The target is a post-transcriptional regulator from Bacillaceae.

Target sequence: MTHPFISASKELIQPVLSSKMEEFHMLGYEEVTENDLLSYLEMKKWKKERELSLHQVVNDILSVKITQVMSYVTIESYKSDMFSSVNNGEDWKELLK

Starting minibinder: SKALRKRFARLGKPLMDAYKRMKAKNPEHPFVKNVSEEDFEDILTPLLDERMKELERKLKALQ

Backbone model:
Amino acid sequence: MTHPFISASKELIQPVLSSKMEEFHMLGYEEVTENDLLSYLEMKKWKKERELSLHQVVNDILSVKITQVMSYVTIESYKSDMFSSVNNGEDWKELLK
Amino acid sequence: SKALRKRFARLGKPLMDAYKRMKAKNPEHPFVKNVSEEDFEDILTPLLDERMKELERKLKALQ
Repeated sequence: MTHPFISASKELIQPVLSSKMEEFHMLGYEEVTENDLLSYLEMKKWKKERELSLHQVVNDILSVKITQVMSYVTIESYKSDMFSSVNNGEDWKELLK
Repeated sequence: SKALRKRFARLGKPLMDAYKRMKAKNPEHPFVKNVSEEDFEDILTPLLDERMKELERKLKALQ
């Protein structure tokens, strides 16, 4: 679920997001996307917050560890695969023909 | 390294520019409402410096 202030403030925080993505890429994690980073932060850090300040947001972005993001992405992938294997993975592919 | 510190220390200017655009466009935005340009700079400068030092340590450890 997207935090409303984050959606409205994307332009303002974009320089910090870009810097963090460069950090991840310098560390060798080229496959991590900006959406992965934002999804992690929204779900794990910002979901319960009613009020966020700019310094909290900047600090949260800059302090993210790549292992936290990778673990989150992996778990979300398992959740998606589990739901698909329950019923609809193959049927979904038929709809795309 | 010193070049990497310089690159990341440059975050202050883009953030200040973005703050100014948001203040003009939407002064009621929670990030800029009741936050002067001086307040914005005072809040962010030490935070960015601390995080850049942390990044430098991490990159050095990977060598």

All structures and binding effects here are predicted by computation, and none has been measured.

Q: Binder Y19 grazes target L12, and binder L55 rests on target E23. If Y19F and L55F were the only changes, would predicted binding stay the same?

A: Yes, roughly, so the start remains the running best. F19 only brushes target L12 and L54, and F55 still meets target E23, so the new rings seem to add little.

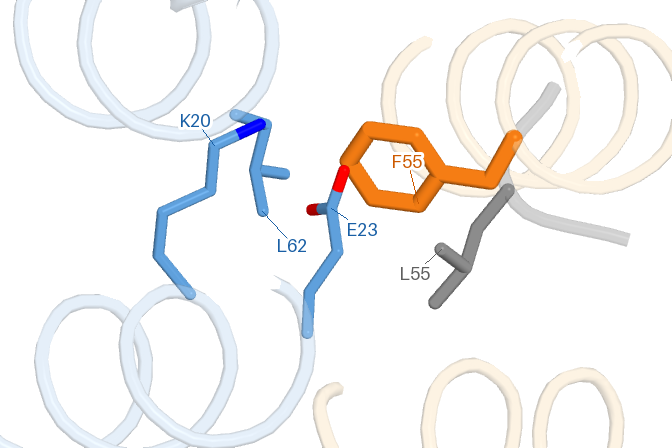
L55F near target K20, E23 and L62, with the old side chain gray, the new one orange and target residues blue. These views use one predicted model apiece and draw its polar contacts as dashes; a bond that most other predictions lack is treated as absent in the text.

Q: Binder L15 lies against target P15 and V16, while binder M22 skims target A8 and L12. Do L15I and M22N make a better binder?

A: No, it is predicted to be about the same, and neither substitution is kept. The new contacts are uncertain, but isoleucine resembles leucine, and M22 may have little contact to lose here.

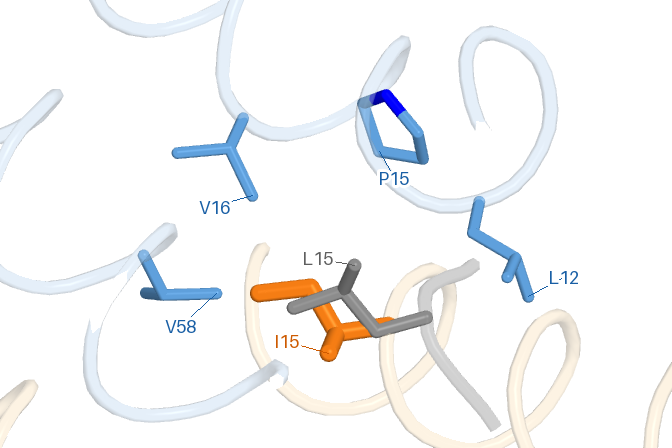
L15I near target L12, P15, V16 and V58.

Q: Binder L15 touches target P15 and V16, and binder R51 leans on target L62. Do L15S and R51L reduce binding?

A: Yes, predicted binding falls, and the pair is dropped. No reliable pose shows why, though small, polar serine probably covers that hydrophobic patch poorly.

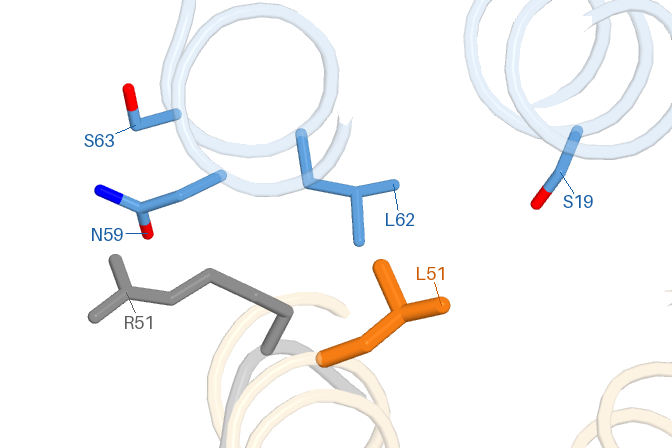
R51L laid onto the earlier design's pose, near target S19, N59, L62 and S63.

Q: Binder L4 meets target M26, and binder L47 meets target H55, V58 and N59. Are L4V and L47K tolerated without loss of affinity?

A: Yes, predicted affinity is about unchanged, and the running best stands. The pose is uncertain, but lysine's long carbon chain might replace some of leucine's packing.

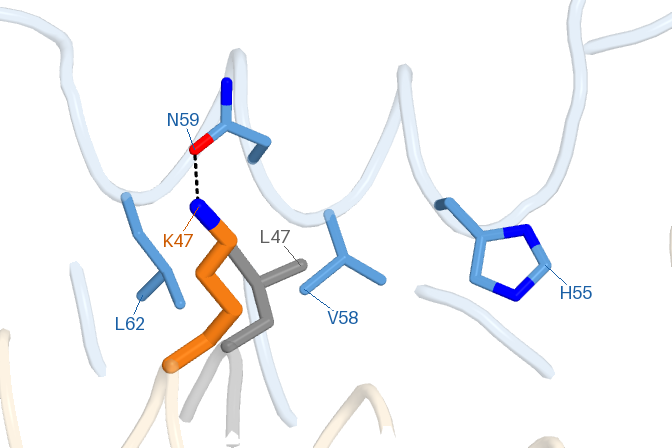
L47K near target H55, V58, N59 and L62.

Q: Binder A18 sits against target L12, and binder L44 against target V58. What do A18L and L44P do to affinity?

A: They reduce predicted affinity and are set aside. The modelled placement is unreliable, but proline could disrupt the binder's second helix, and leucine could be crowded where alanine fits.

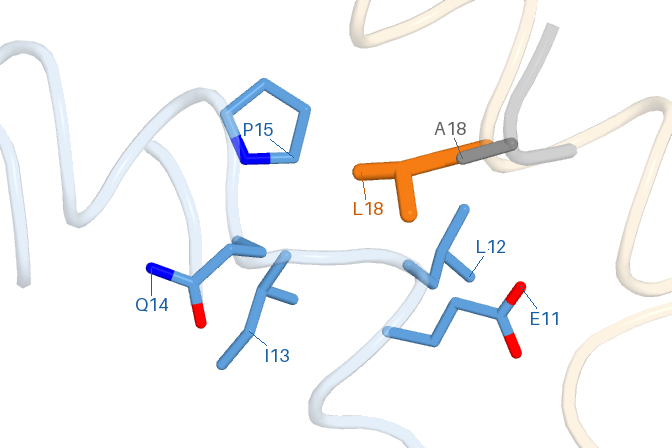
A18L laid onto the earlier design's pose, near target E11, L12 and P15.

Q: Binder L11 covers target P15 and S19, while binder L48 just reaches target L62. With L11R and L48Q, would binding remain the same?

A: No, it is expected to decrease, so neither stays. The new contacts are unclear, but trading two leucines for polar side chains plausibly costs hydrophobic packing.

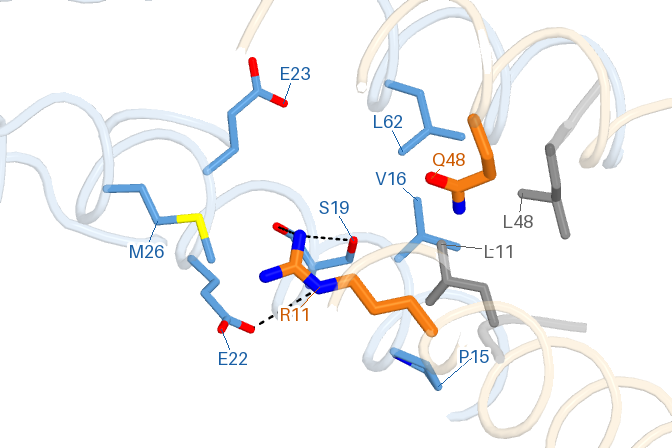
L11R and L48Q with target P15, S19, E22 and L62.

Q: Binder L11 touches target P15 and S19, and binder L44 touches target V58. Does pairing L11R with L44A make a better binder?

A: No, the prediction is a worse one, and the start remains the running best. No dependable pose emerges. Two setbacks with L11R suggest that this spot prefers leucine, although neither isolates the substitution.

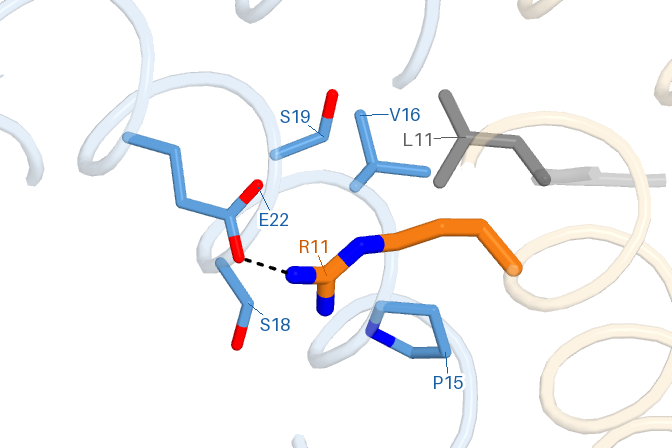
L11R near target P15, V16, S19 and E22.

Q: In the binder's loop, F31 contacts target S9, L12, S53, L54 and V57, and on its second helix, I43 contacts target H55. Do F31Q and I43F reduce binding?

A: No, predicted binding rises greatly, and this variant becomes the running best. Q31 hydrogen-bonds to the backbone of target F5 and L52 and lies against target F5 and L54. F43 reaches target V58 as well as H55.

Elsewhere, binder M22 settles onto target S9 and L54, and binder L15 gains target L12, though some contacts go, including binder K25's salt bridge to target E11. Glutamine's amide may satisfy backbone groups that a phenyl ring cannot, while the larger F43 may cover more hydrophobic surface. Either or both could drive the gain.

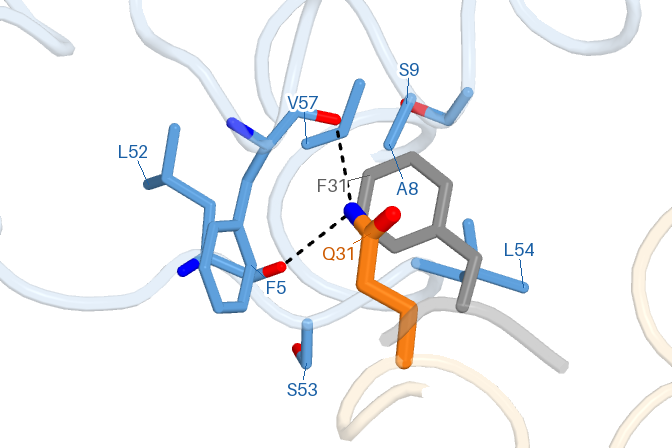
F31Q near target F5, S9, L52 and L54.

Q: Binder H29 rests on target F5 and A8, and binder Q31 bonds to the backbone of target F5 and L52. Are H29N and Q31L tolerated without loss of affinity?

A: No, computed affinity drops, and both are discarded. N29 hydrogen-bonds to target S9, and L31 touches target F5, L12, S53 and L54. Leucine's side chain cannot make the backbone bonds, however, and binder M22 loses target S9 and L54. These losses probably outweigh the gains.

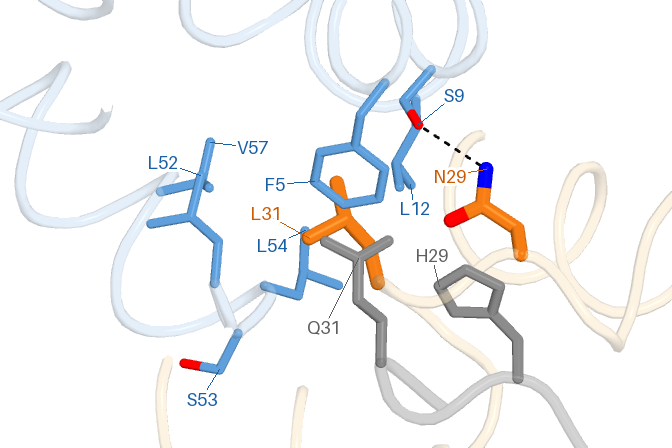
Q31L and H29N with target F5, S9, L52 and L54.

Q: Binder A18 abuts target L12, and binder R21 forms a salt bridge with target E11. What do A18L and R21Y do to affinity?

A: They sharply reduce predicted affinity and are not kept. With no trustworthy pose, the reasons are tentative: tyrosine lacks the charge for a salt bridge, and leucine may again be too bulky.

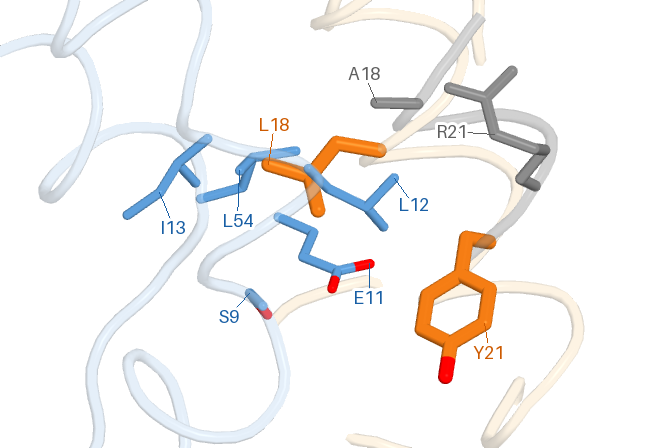
A18L and R21Y with target S9, E11, L12 and L54.

Q: Binder H29 lies on target F5 and A8, near binder Q31 and its bonds to the target backbone. If H29S and Q31L were the only differences from the running best, would binding hold?

A: No, it is predicted to fall steeply, so the loop stays as it is. S29 has no lasting target contact, and L31 touches target F5, A8 and S9 without the hydrogen bonds. This variant differs from the milder H29N and Q31L pair only at position 29, suggesting that serine is too short to keep a useful contact.

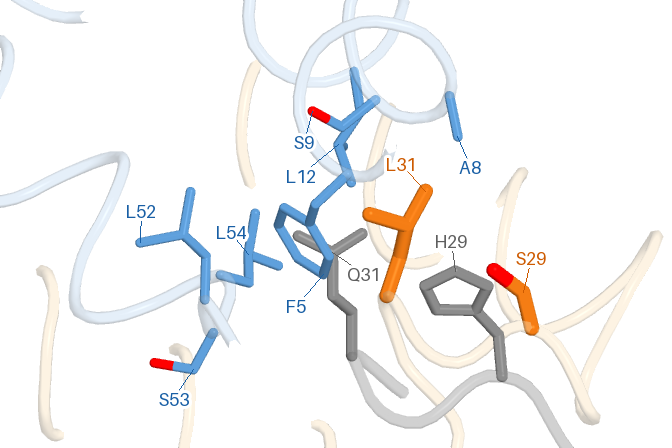
Q31L and H29S with target F5, A8, S9 and L52.

Q: Binder R21 pairs with target E11, and binder M22 nestles among target S9, L12 and L54. Do R21K and M22S make a better binder?

A: No, a far worse one is predicted, and neither is retained. K21 keeps its charge but holds no steady target contact, S22 only grazes target L12, and binder H29 loses target F5 and A8. Arginine's reach may matter, and methionine probably has more to lose now than when M22N was tolerated.

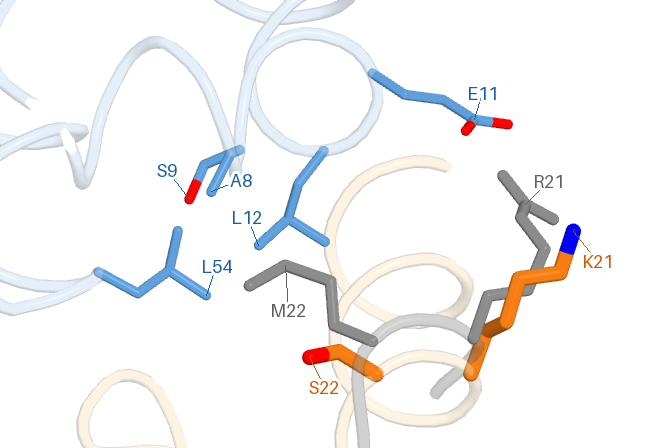
M22S and R21K with target S9, E11, L12 and L54.

Q: Binder Y19 lightly touches target L12 and L54, and binder R21 bridges to target E11. Do Y19R and R21P reduce binding?

A: Yes, by a large predicted margin, leaving the running best in place. The geometry is uncertain, but proline removes the bridging charge and may distort the first helix, while R19 could bring a charge next to hydrophobic surface.

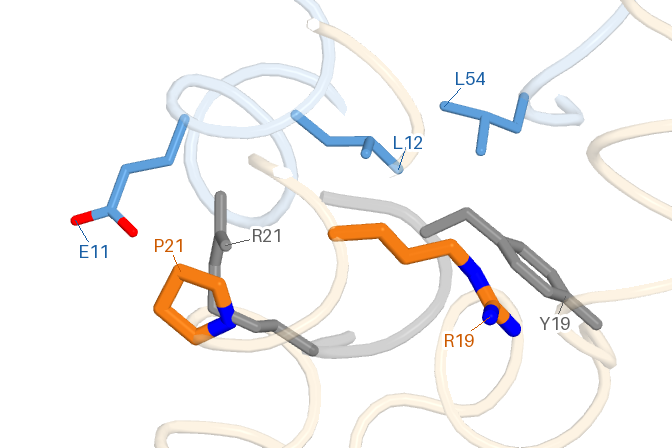
Y19R and R21P with target E11, L12 and L54.

Q: Binder L15 contacts target L12 and V16, while binder Y19 skims target L12 and L54. Are L15I and Y19F tolerated without loss of affinity?

A: Yes, and predicted affinity even improves, making this the running best. I15 touches target L12, P15 and V16, and F19 now presses against target L12 and L54, perhaps fitting better without the hydroxyl. Each substitution appeared earlier in a neutral pair, so the benefit may depend on combining them or on having Q31 and F43 in place.

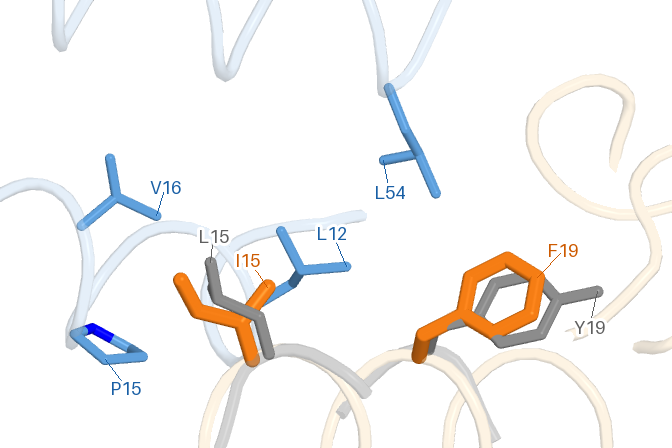
L15I and Y19F with target L12, P15, V16 and L54.

Q: Binder Q31 bonds to the backbone of target F5 and L52, and binder L47 rests on target N59 and L62. What do Q31I and L47A do to affinity?

A: They greatly reduce computed affinity, and both are dropped. I31 touches target F5, A8, S9 and L54 without the backbone bonds, and A47 hardly reaches target L62. Both the missing hydrogen bonds and the thinner packing could contribute.

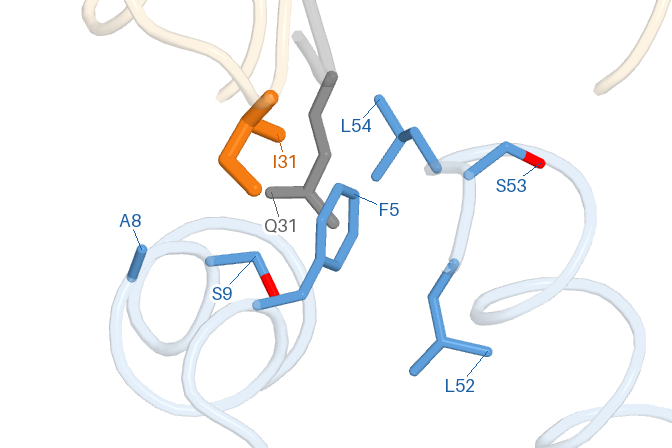
Q31I near target F5, A8, S9, L52 and L54.

Q: Binder P14 touches target P15, while binder D42 has no consistent target contact. With P14K and D42K, would binding remain the same?

A: No, it is predicted to increase, and this variant becomes the running best. K14 still touches target P15, and K42 finds no steady partner. Binder F40 gains target H55, while binder I15 loses target P15. These contacts do not explain the gain. Removing a proline may steady the first helix, or the added positive charge may help.

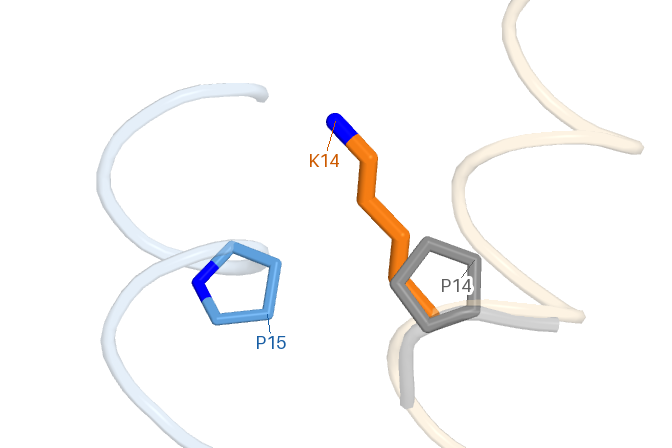
P14K beside target P15.

Q: Binder I15 meets target L12 and V16, and binder M22 meets target S9, L12 and L54. Do I15L and M22G make a better binder?

A: No, it is predicted to be worse, and neither is kept. L15 shifts to target P15 and V16, and G22 scarcely touches target L12. The loop gains other hydrogen bonds, but binder Q31 loses its bond to target F5, and binder R21 loses its salt bridge. Glycine may leave a gap and loosen the helix, though I15L could share the cost.

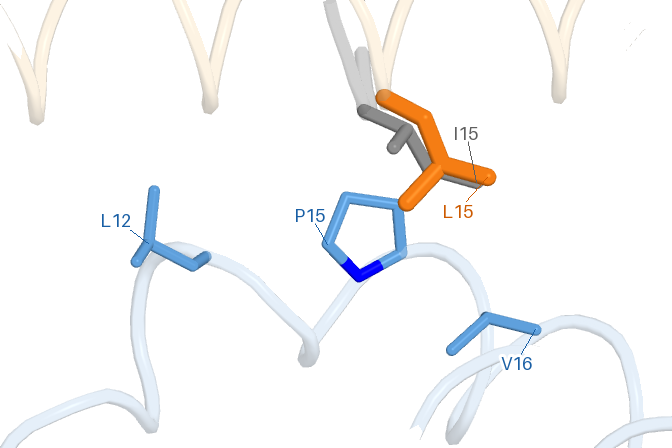
I15L near target L12, P15 and V16.

The best design overall carries P14K, L15I, Y19F, F31Q, D42K and I43F, and is predicted to bind far better than the start.

Final sequence: SKALRKRFARLGKKIMDAFKRMKAKNPEHPQVKNVSEEDFEKFLTPLLDERMKELERKLKALQ

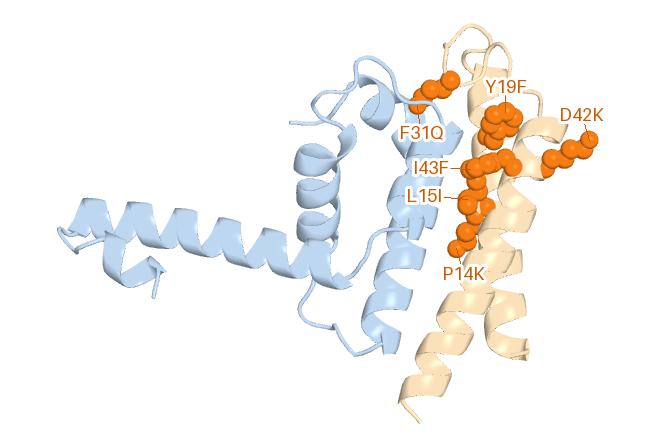
The whole final complex, with the target pale blue, the binder pale orange and side chains that differ from the start as orange spheres.

Because the substitutions come in pairs, preferences at single positions are inferences. On the binder's first helix, the predictions favor hydrophobic L11, I15, F19 and M22 over target L12, P15, V16 and L54, with a small A18 and with R21 reaching target E11. In the loop, they favor H29 against target F5 and A8, and a glutamine at 31 that bonds to the target backbone. On the second helix, they favor aromatic F43 against target H55 and V58, and probably a long side chain at 47. Lysines at binder positions 14 and 42 help as a pair, for unclear reasons.

The predictions argue against putting proline in the binder's helices, placing polar side chains at 11 or 15, enlarging A18, replacing R21 even with lysine, or shrinking M22 once it is well packed. They also disfavor a hydrophobic side chain at 31, where hydrogen bonds appear to be worth more than extra packing.